Designing a minibinder against a PadR-like transcriptional regulator

The site on this PadR-like family transcriptional regulator from Thermoprotei poses a problem of mixed chemistry. Its mostly helical surface sets nonpolar side chains and tyrosine rings among threonines and positively charged arginines, so a binder meets greasy, polar and charged groups within a short distance. The binder here is a helical minibinder of 79 residues. Nothing below is measured; structures and binding outcomes alike are computational predictions.

Target sequence: MTIKAVKRLKRKITVENLWIYILKIIMDHGEIRGYDARKYLREEYGIKVPAITTYTVIYRMEREGLIKKIGNGDKYYKITEKGYEAFKQGINIIKESLSKLDPSHSIREKTSSPDQSMDETNHSPSTPLNNTS

Starting binder sequence: GDEEAERLEDEVLDGFALNPSSGMTALRELKRLARAGNPAAQVAFERMKRLVAPASPWGEGPEDARTFAQIFDIIDSNN

The two are predicted to dock like this:
């Protein structure tokens, strides 16, 4: 059973952003053939995509300077410094969203007091929230 | 000019990465612009031809084969 909104989210954080997973794969393996990227996406992340998708994403990553071909044979890709910087920035974006969306995060304590809020009499409310005055 | 060709190339790549049908639409438009004489589009179309030219054996199955066949039809057609 699949809730449509959740399916859309999964597509957006996996298929539509394969570059970050491919960078992680390259970092983990040191270098990979472009052919191996699709295999590793499936095996390590459960991400199944058409071959043209992986081919296109790698082409774009190379054009943008996130990876480069190495060796005389032009068969393997290695991450570049720009690729590593992009990876760190992408991870930070994800971390920030997770932090803000954490279900244990209390909105009430950050945005508004309970309406009658502010028994900040130092601590004095009868509300359970802070109650030692 | 060059900006239109670059935009169309990016639309081809966006489509191929996410939705092959929309990538094929953009590829047809890129081809049309190249055949009309736009030099940047001619170069971009050649890049797209090279991207798919190996008919990559990278994990082909029936769905991949159909997708590549459709792309090659666009590339090789007289229209």
């Amino acid at each position: 059973m699949t809730i449509k909104a959740v399916k859309r989210l999964k597509r957006k954080i996996t298929v539509e952003n394969l570059w970050i997973y491919i960078l992680k794969i390259i970092m983990d393996h040191g270098e990979i053939r472009g052919y191996d990227a699709r295999k590793y996406l499936r095996e390590e992340y459960g991400i199944k995509v058409p071959a043209i998708t992986t081919y296109t994403v790698i082409y774009r990553m190379e054009r943008e300077g996130l990876i480069k071909k190495i060796g005389n044979g032009d068969k393997y890709y290695k991450i570049t410094e720009k690729g590593y910087e992009a990876f760190k920035q992408g991870i930070n974006i994800i971390k920030e969203s997770l932090s803000k969306l954490d279900p244990s995060h209390s909105i009430r304590e950050k945005t508004s007091s309970p309406d009658q809020s502010m028994d900040e009499t130092n601590h004095s409310p009868s509300t359970p929230l802070n109650n030692t005055s | 000019g060059d900006e239109e060709a670059e935009r169309l190339e990016d639309e081809v790549l966006d489509g191929f990465a996410l939705n092959p049908s929309s990538g094929m639409t953009a590829l047809r438009e890129l081809k049309r612009l190249a055949r009309a004489g736009n030099p940047a589009a001619q170069v971009a179309f050649e890049r797209m031809k090279r991207l798919v030219a190996p008919a990559s054996p990278w994990g082909e199955g029936p769905e991949d084969a159909r997708t590549f066949a459709q792309i090659f039809d666009i590339i090789d057609s007289n229209n």

In the starting model, binder helix 1 places Leu13 and Phe16 against the target helix that carries Ile52, Thr56 and Tyr59, while nearby acidic side chains pair with target Arg60 and Arg63. Binder helix 3 meets target Tyr55 and Tyr59, and helix 4 meets target Arg38, Ala51 and Ile52. Each round modifies the current lead, the best design so far, and is judged against it. All substitutions are in the binder, and target residues are labelled as such.

Round 1. Leu13 to Thr in helix 1 is paired with Ile71 to Lys in helix 4. Against the target, this variant is predicted to perform far worse than the starting design. Leu13 originally rests against target Thr56, Tyr59 and Arg60, and Ile71 against target Ile52, but the variant has no reliably modelled binding position. A smaller polar side chain and a charged one probably suit these nonpolar contacts poorly, though their effects cannot be separated. Neither is kept.

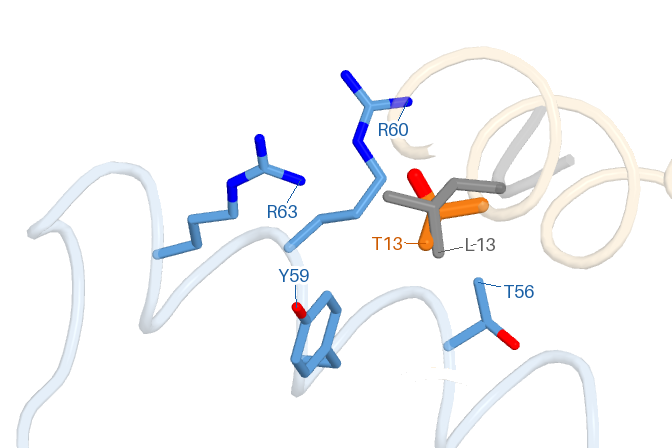
Leu13 to Thr, with the old side chain in gray, the new one in orange, and target Thr56, Tyr59, Arg60 and Arg63 in blue. Only one of the repeated predictions is pictured each time, with dashes for its possible hydrogen bonds; only those that persist from model to model count as bonds in the text.

Round 2. The substitutions are Asp14 to Tyr in helix 1 and Trp58 to Tyr in helix 3. It would seem that they leave predicted affinity lower. In the current lead, Asp14 forms a salt bridge with target Arg60, while Trp58 has no consistent partner. The variant's placement is uncertain, so its contacts are unknown. Losing the charge pair or adding bulk at position 14 may hurt, but the change at position 58 could also contribute. Both are dropped.

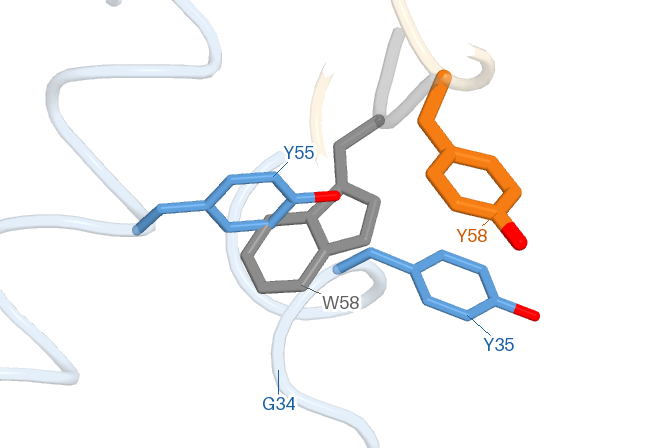
Trp58 to Tyr, shown with target Gly34, Tyr35 and Tyr55.

Round 3. Helix 1 receives Asp10 to Glu and Phe16 to Leu. The computed outcome is no real change in binding. Glu10 keeps the salt bridge to target Arg63 and the backbone hydrogen bond to target Arg60, and its longer side chain adds a salt bridge to the latter. Phe16 lies against target Ile52 and Thr56 and makes a backbone hydrogen bond to target Thr53, whereas Leu16 retains only the contact with target Ile52. A gain at one position may offset a loss at the other. The starting design remains the current lead.

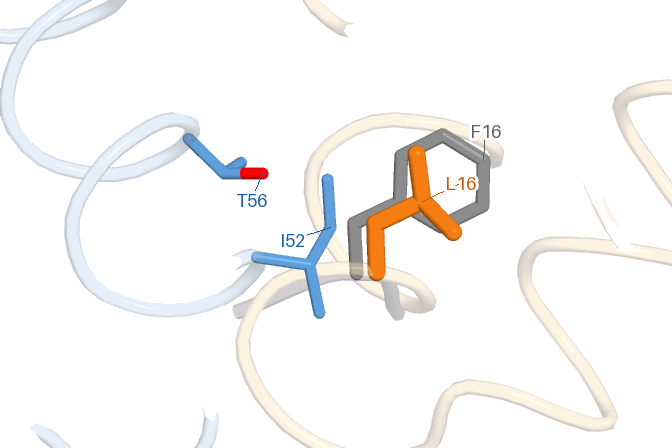
Phe16 to Leu beside target Ile52 and Thr56.

Round 4. Introducing Asp10 to Ser and Leu13 to Asp into helix 1 sharply decreases predicted affinity. No dependable bound arrangement emerges. Serine lacks the charge that pairs Asp10 with target Arg63, and Asp13 would put a carboxylate where leucine covers target Thr56 and Tyr59. Stripping water from a charged group is costly, which plausibly outweighs any attraction to nearby target Arg60. The pair is discarded.

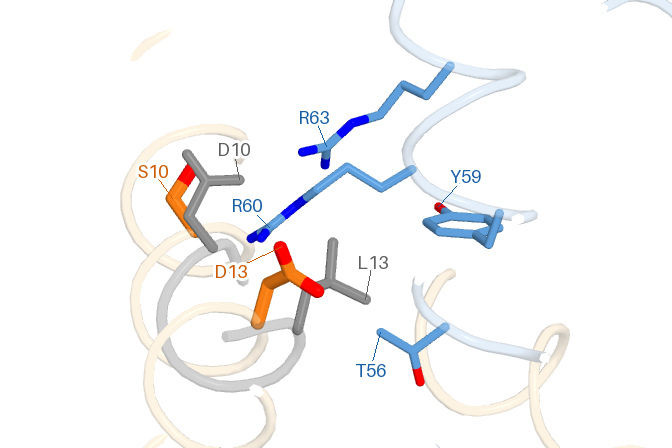
Leu13 to Asp and Asp10 to Ser, laid onto the earlier design's pose, with target Thr56, Tyr59, Arg60 and Arg63.

Round 5. Phe16 to Leu is made alone. The variant is predicted to perform worse than the current lead, and it cannot be placed on the target with confidence. Leucine is still hydrophobic, but it probably covers target Ile52 and Thr56 less well than the broad aromatic ring does. This result also supports the idea that Glu10 compensates for the same substitution in round 3. Phe16 stays.

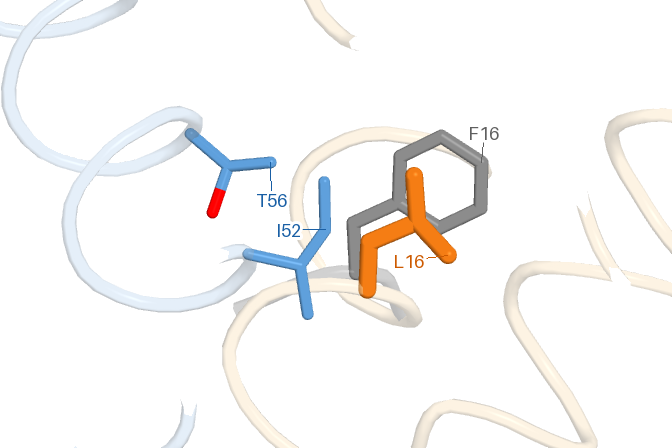
Phe16 to Leu, with target Ile52 and Thr56 drawn.

Round 6. Asp14 to Ser accompanies Phe16 to Leu in helix 1. It would seem that the pair leaves computed affinity lower. Serine cannot replace the salt bridge to target Arg60, the ring over target Ile52 and Thr56 is gone, and the modelled complex is again uncertain. Since Phe16 to Leu is unfavorable by itself, the round says little about Asp14. Neither substitution is carried forward.

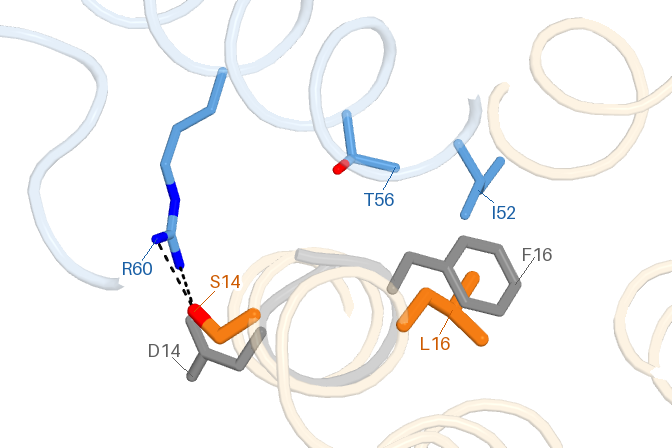
Phe16 to Leu and Asp14 to Ser near target Ile52, Thr56 and Arg60.

Round 7. Asn38 to Ser, in a loop, is combined with Thr67 to Ile in helix 4. The outcome is a predicted gain in binding. Position 38 has no lasting contact with the target in either form. Thr67 only grazes target Ile52, whereas Ile67 settles against target Pro50. Binder Pro20 also comes to rest on target Pro50 and Ile52, while Glu9 and Met48 lose their contacts with target Tyr59, and Asp10 loses its backbone hydrogen bond to target Arg60. Better nonpolar coverage around target Pro50 is a possible explanation, but neither substitution is tested alone. Both enter the current lead.

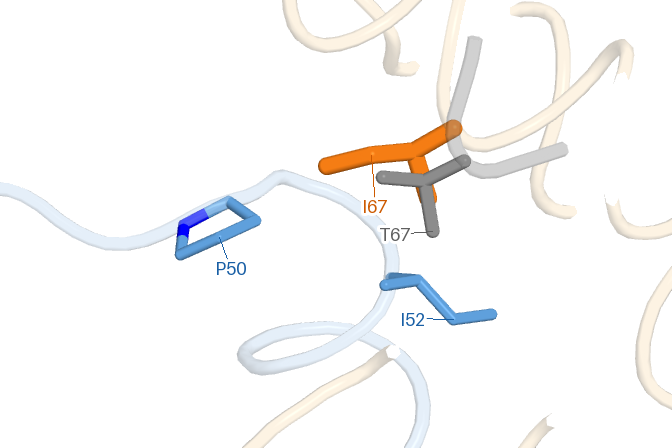
Thr67 to Ile alongside target Pro50 and Ile52.

Round 8. Introducing Leu13 to Lys in helix 1 and Phe68 to Asp in helix 4 greatly decreases expected affinity. In the current lead, Leu13 covers target Thr56, Tyr59 and Arg60, and Phe68 covers target Ala51 and Ile52. The variant yields no trustworthy model of the complex. Both substitutions put charge into hydrophobic contacts, and Lys13 may also be repelled by the target's arginines. The current lead is unchanged.

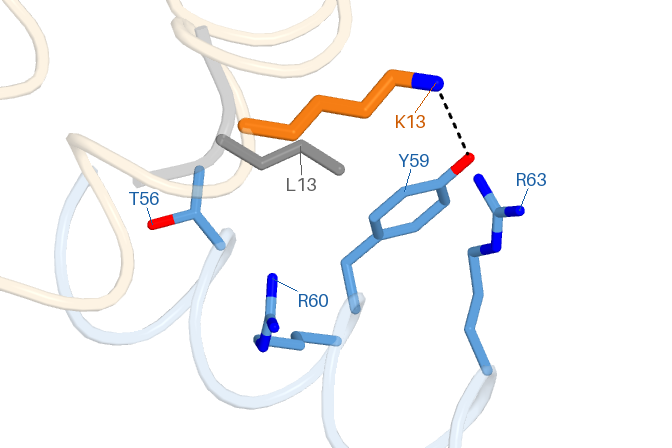
Leu13 to Lys among target Thr56, Tyr59, Arg60 and Arg63.

Round 9. Pro57 to Lys in helix 3 comes with Glu60 to Asp in the following loop. Against the target, this variant is predicted to perform better than the current lead. Pro57 brushes target Tyr35, while Lys57 has no stable contact. Glu60 forms a salt bridge with target Arg42, while Asp60 only just reaches target Arg38. Elsewhere, Glu9 picks up a salt bridge to target Arg63 and Pro20 leaves target Ile52. These contacts do not readily explain the improvement, although replacing a helical proline may ease the local backbone geometry. Both substitutions are kept.

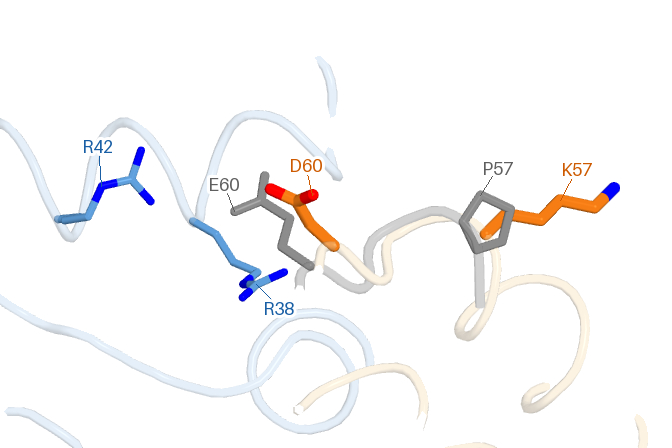
Glu60 to Asp and Pro57 to Lys, with target Arg38 and Arg42.

Round 10. Asp14 to Ala in helix 1 is paired with Pro20 to Ala in helix 2. These appear to leave predicted affinity about where it was. The salt bridge from position 14 to target Arg60 becomes a glancing contact, and position 20 trades its packing against target Pro50 for a light touch on target Ile52 and Thr53. Neither original contact seems essential in this setting. The current lead stands.

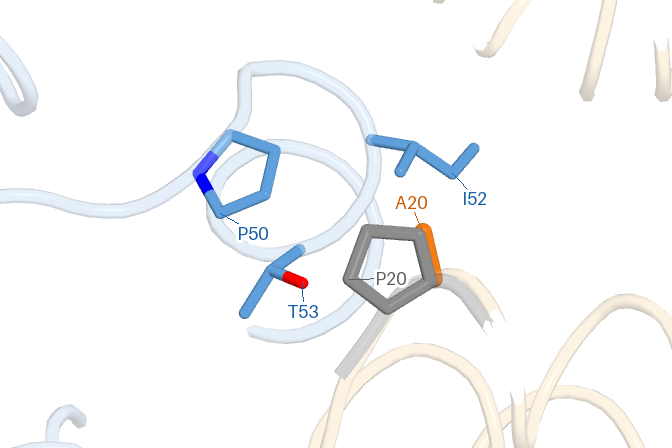
Pro20 to Ala near target Pro50, Ile52 and Thr53.

Round 11. Helix 3 receives Leu51 to Asp and Trp58 to Ile. The outcome is a large loss of predicted binding. In the current lead, Trp58 now spreads across target Gly34, Tyr35, Thr54, Tyr55 and Ile58, with a backbone hydrogen bond to target Arg38. The replacement isoleucine keeps that bond but meets only target Tyr35 and Ala51. Leu51 lies against target Tyr55, whereas Asp51 merely skims target Tyr55 and Tyr59. Binder Asp60 gains a salt bridge to target Arg38. Reduced packing and a carboxylate beside the aromatic rings could each contribute to the loss, and both substitutions are dropped.

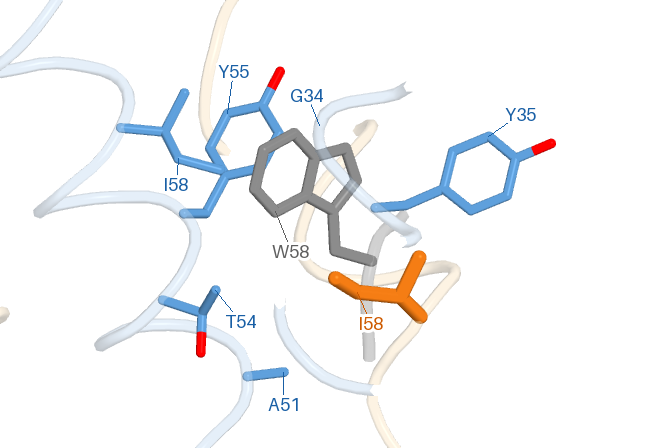
Trp58 to Ile, with target Gly34, Tyr35, Ala51, Thr54, Tyr55 and Ile58.

Round 12. Introducing Asp10 to Gln in helix 1 and Trp58 to Thr in helix 3 leaves modelled affinity essentially unchanged. Gln10 gives up the contacts with target Arg60 and Arg63, and Thr58 reaches only target Tyr35 and Tyr55. Leu51 and Ala55 gain packing against target Thr56 and Ile52, respectively, while Pro20 leaves target Pro50, Ile71 leaves target Ile52, and binder Arg47 approaches the like-charged target Arg63. The new packing may compensate, though the contacts do not fully explain the tie. Tolerance of a small residue at position 58 casts suspicion on Asp51 in round 11. The variant is not adopted.

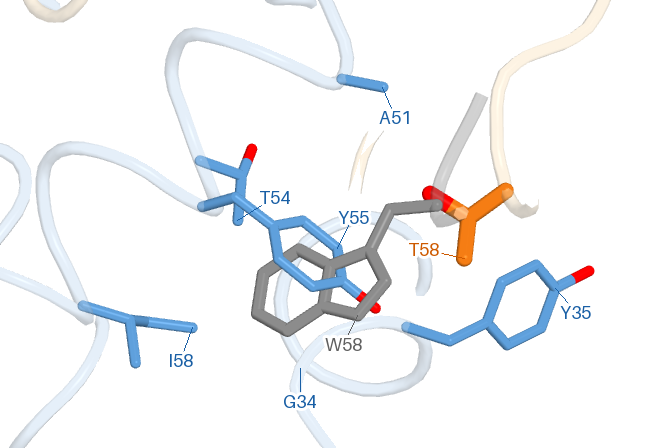
Trp58 to Thr, with target Gly34, Tyr35, Ala51, Thr54, Tyr55 and Ile58.

Round 13. Pro54 to Asp is the sole substitution, in helix 3. The variant is predicted to perform better than the current lead. Both proline and aspartate sit against target Tyr55. Elsewhere, Pro20 and Ala55 gain contact with target Ile52, and Leu13 loses contact with target Arg60. The improvement belongs to this substitution, but its mechanism is uncertain. Removing proline may let the helix seat differently, and a negative charge may suit the arginine-rich site, although Asp54 forms no salt bridge. It joins the current lead.

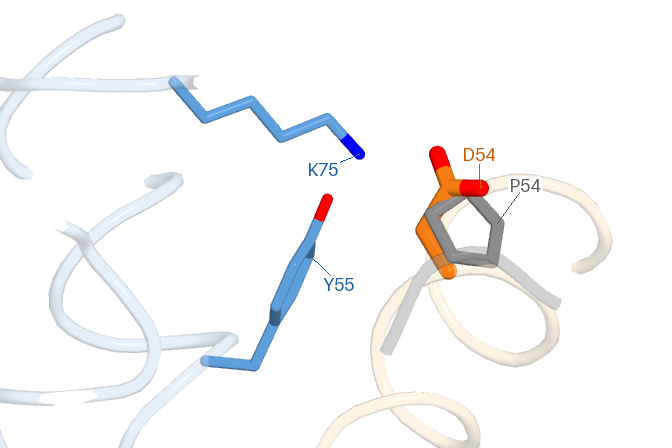
Pro54 to Asp, shown with target Tyr55 and Lys75.

Round 14. Ser21 to Tyr in helix 2 accompanies Ile67 to Thr, which restores the starting residue in helix 4. It would seem that predicted affinity stays about level. Neither residue at position 21 engages the target consistently, and Thr67 exchanges packing against target Pro50 for marginal contact with target Ile52. Ile67 thus looks dispensable here, a reason for caution in crediting it with the result of round 7. The current lead keeps Ser21 and Ile67.

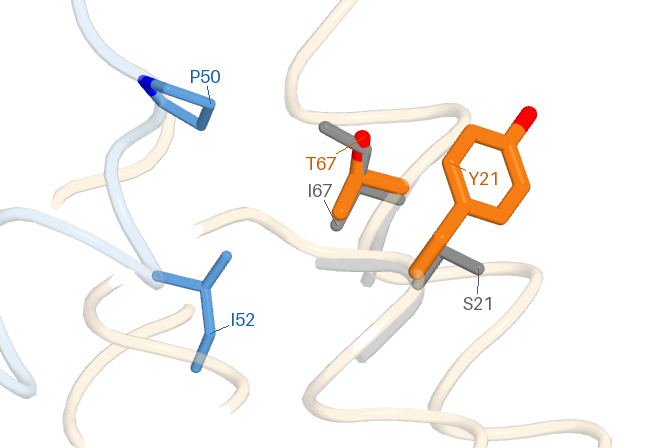
Ile67 to Thr and Ser21 to Tyr, with target Pro50 and Ile52.

Round 15. Ala17 to Leu in helix 1 is combined with Phe68 to Gly in helix 4. The computed outcome is a loss of binding. Ala17 sits lightly among target Val15, Thr53, Thr56, Val57 and Arg60, while Leu17 makes only a backbone hydrogen bond to target Arg11. Gly68 abandons target Ala51 and Ile52. Glu6 and Glu9 gain contacts with target Arg63 and Tyr59, respectively, but Phe16 loses its hydrogen bond to target Thr53, Leu18 leaves target Glu16, and Pro20 leaves target Ile52. Crowding at position 17, the missing ring at position 68, or both may shift the binder. Neither substitution is kept.

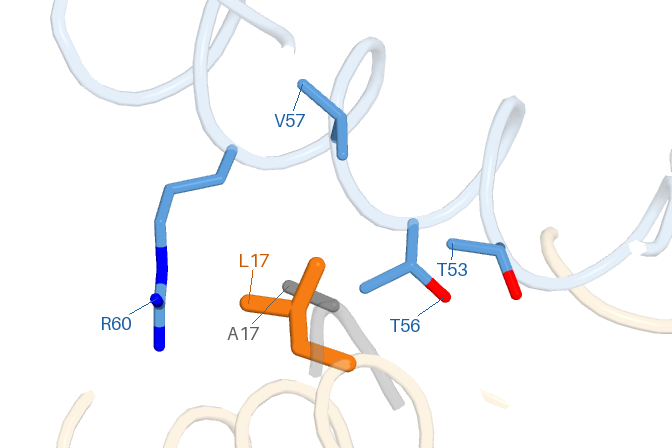
Ala17 to Leu among target Thr53, Thr56, Val57 and Arg60.

Round 16. Introducing Phe16 to Leu in helix 1 and Trp58 to Thr in helix 3 decreases predicted affinity. Leu16 still meets target Ile52 and Thr56 but lacks the backbone hydrogen bond to target Thr53. Thr58 retains target Tyr35, Tyr55 and the backbone bond to target Arg38, while losing target Gly34, Thr54 and Ile58. Glu9, Ala17 and Leu18 gain contacts, but Pro20 separates from target Pro50 and Ile52, and Asp64 stops packing against target Ala51. The result fits the cost of Phe16 to Leu in round 5, though Thr58 may add to it. The current lead is retained.

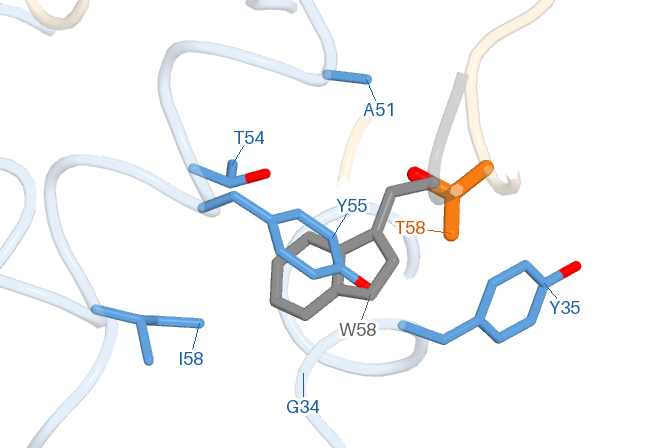
Trp58 to Thr beside target Gly34, Tyr35, Ala51, Thr54, Tyr55 and Ile58.

The best design overall comes from round 13 and is predicted to bind far better than the starting design. It carries Asn38 to Ser, Pro54 to Asp, Pro57 to Lys, Glu60 to Asp and Thr67 to Ile, and its interface is modelled with confidence.

Final binder sequence: GDEEAERLEDEVLDGFALNPSSGMTALRELKRLARAGSPAAQVAFERMKRLVADASKWGDGPEDARIFAQIFDIIDSNN

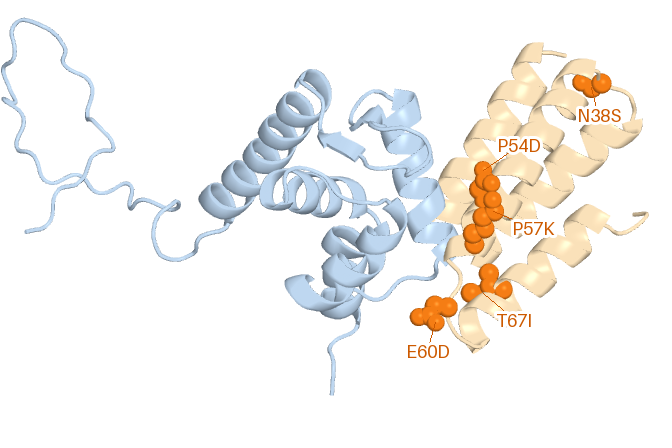
The whole final complex, with the target in pale blue, the binder in pale orange, and side chains that differ from the start as orange spheres.

For this target, the predictions favor a hydrophobic face spanning several binder helices: leucine at position 13 over target Thr56 and Tyr59, phenylalanine at 16 over target Ile52 and Thr56, leucine at 51 against target Tyr55 and Tyr59, and Phe68 and Ile71 around target Ile52. Of these, only the preference for Phe16 over leucine is isolated, and the others rest on paired substitutions. Trp58 covers a broad patch around target Tyr35 and Tyr55, and Pro20 and Ile67 cover target Pro50, but each can be replaced in at least one pairing without a clear predicted cost.

Around that face, the favored design pairs Asp10, Asp14 and Asp64 with target Arg63, Arg60 and Arg38, respectively, although the first two pairings appear dispensable in some settings. The predictions prefer aspartate to proline at position 54, and favor Lys57 together with Asp60. They argue against polar or charged residues at position 13 and, more tentatively, against charge at 51, 68 or 71, or a larger residue at 17 combined with removal of the ring at 68.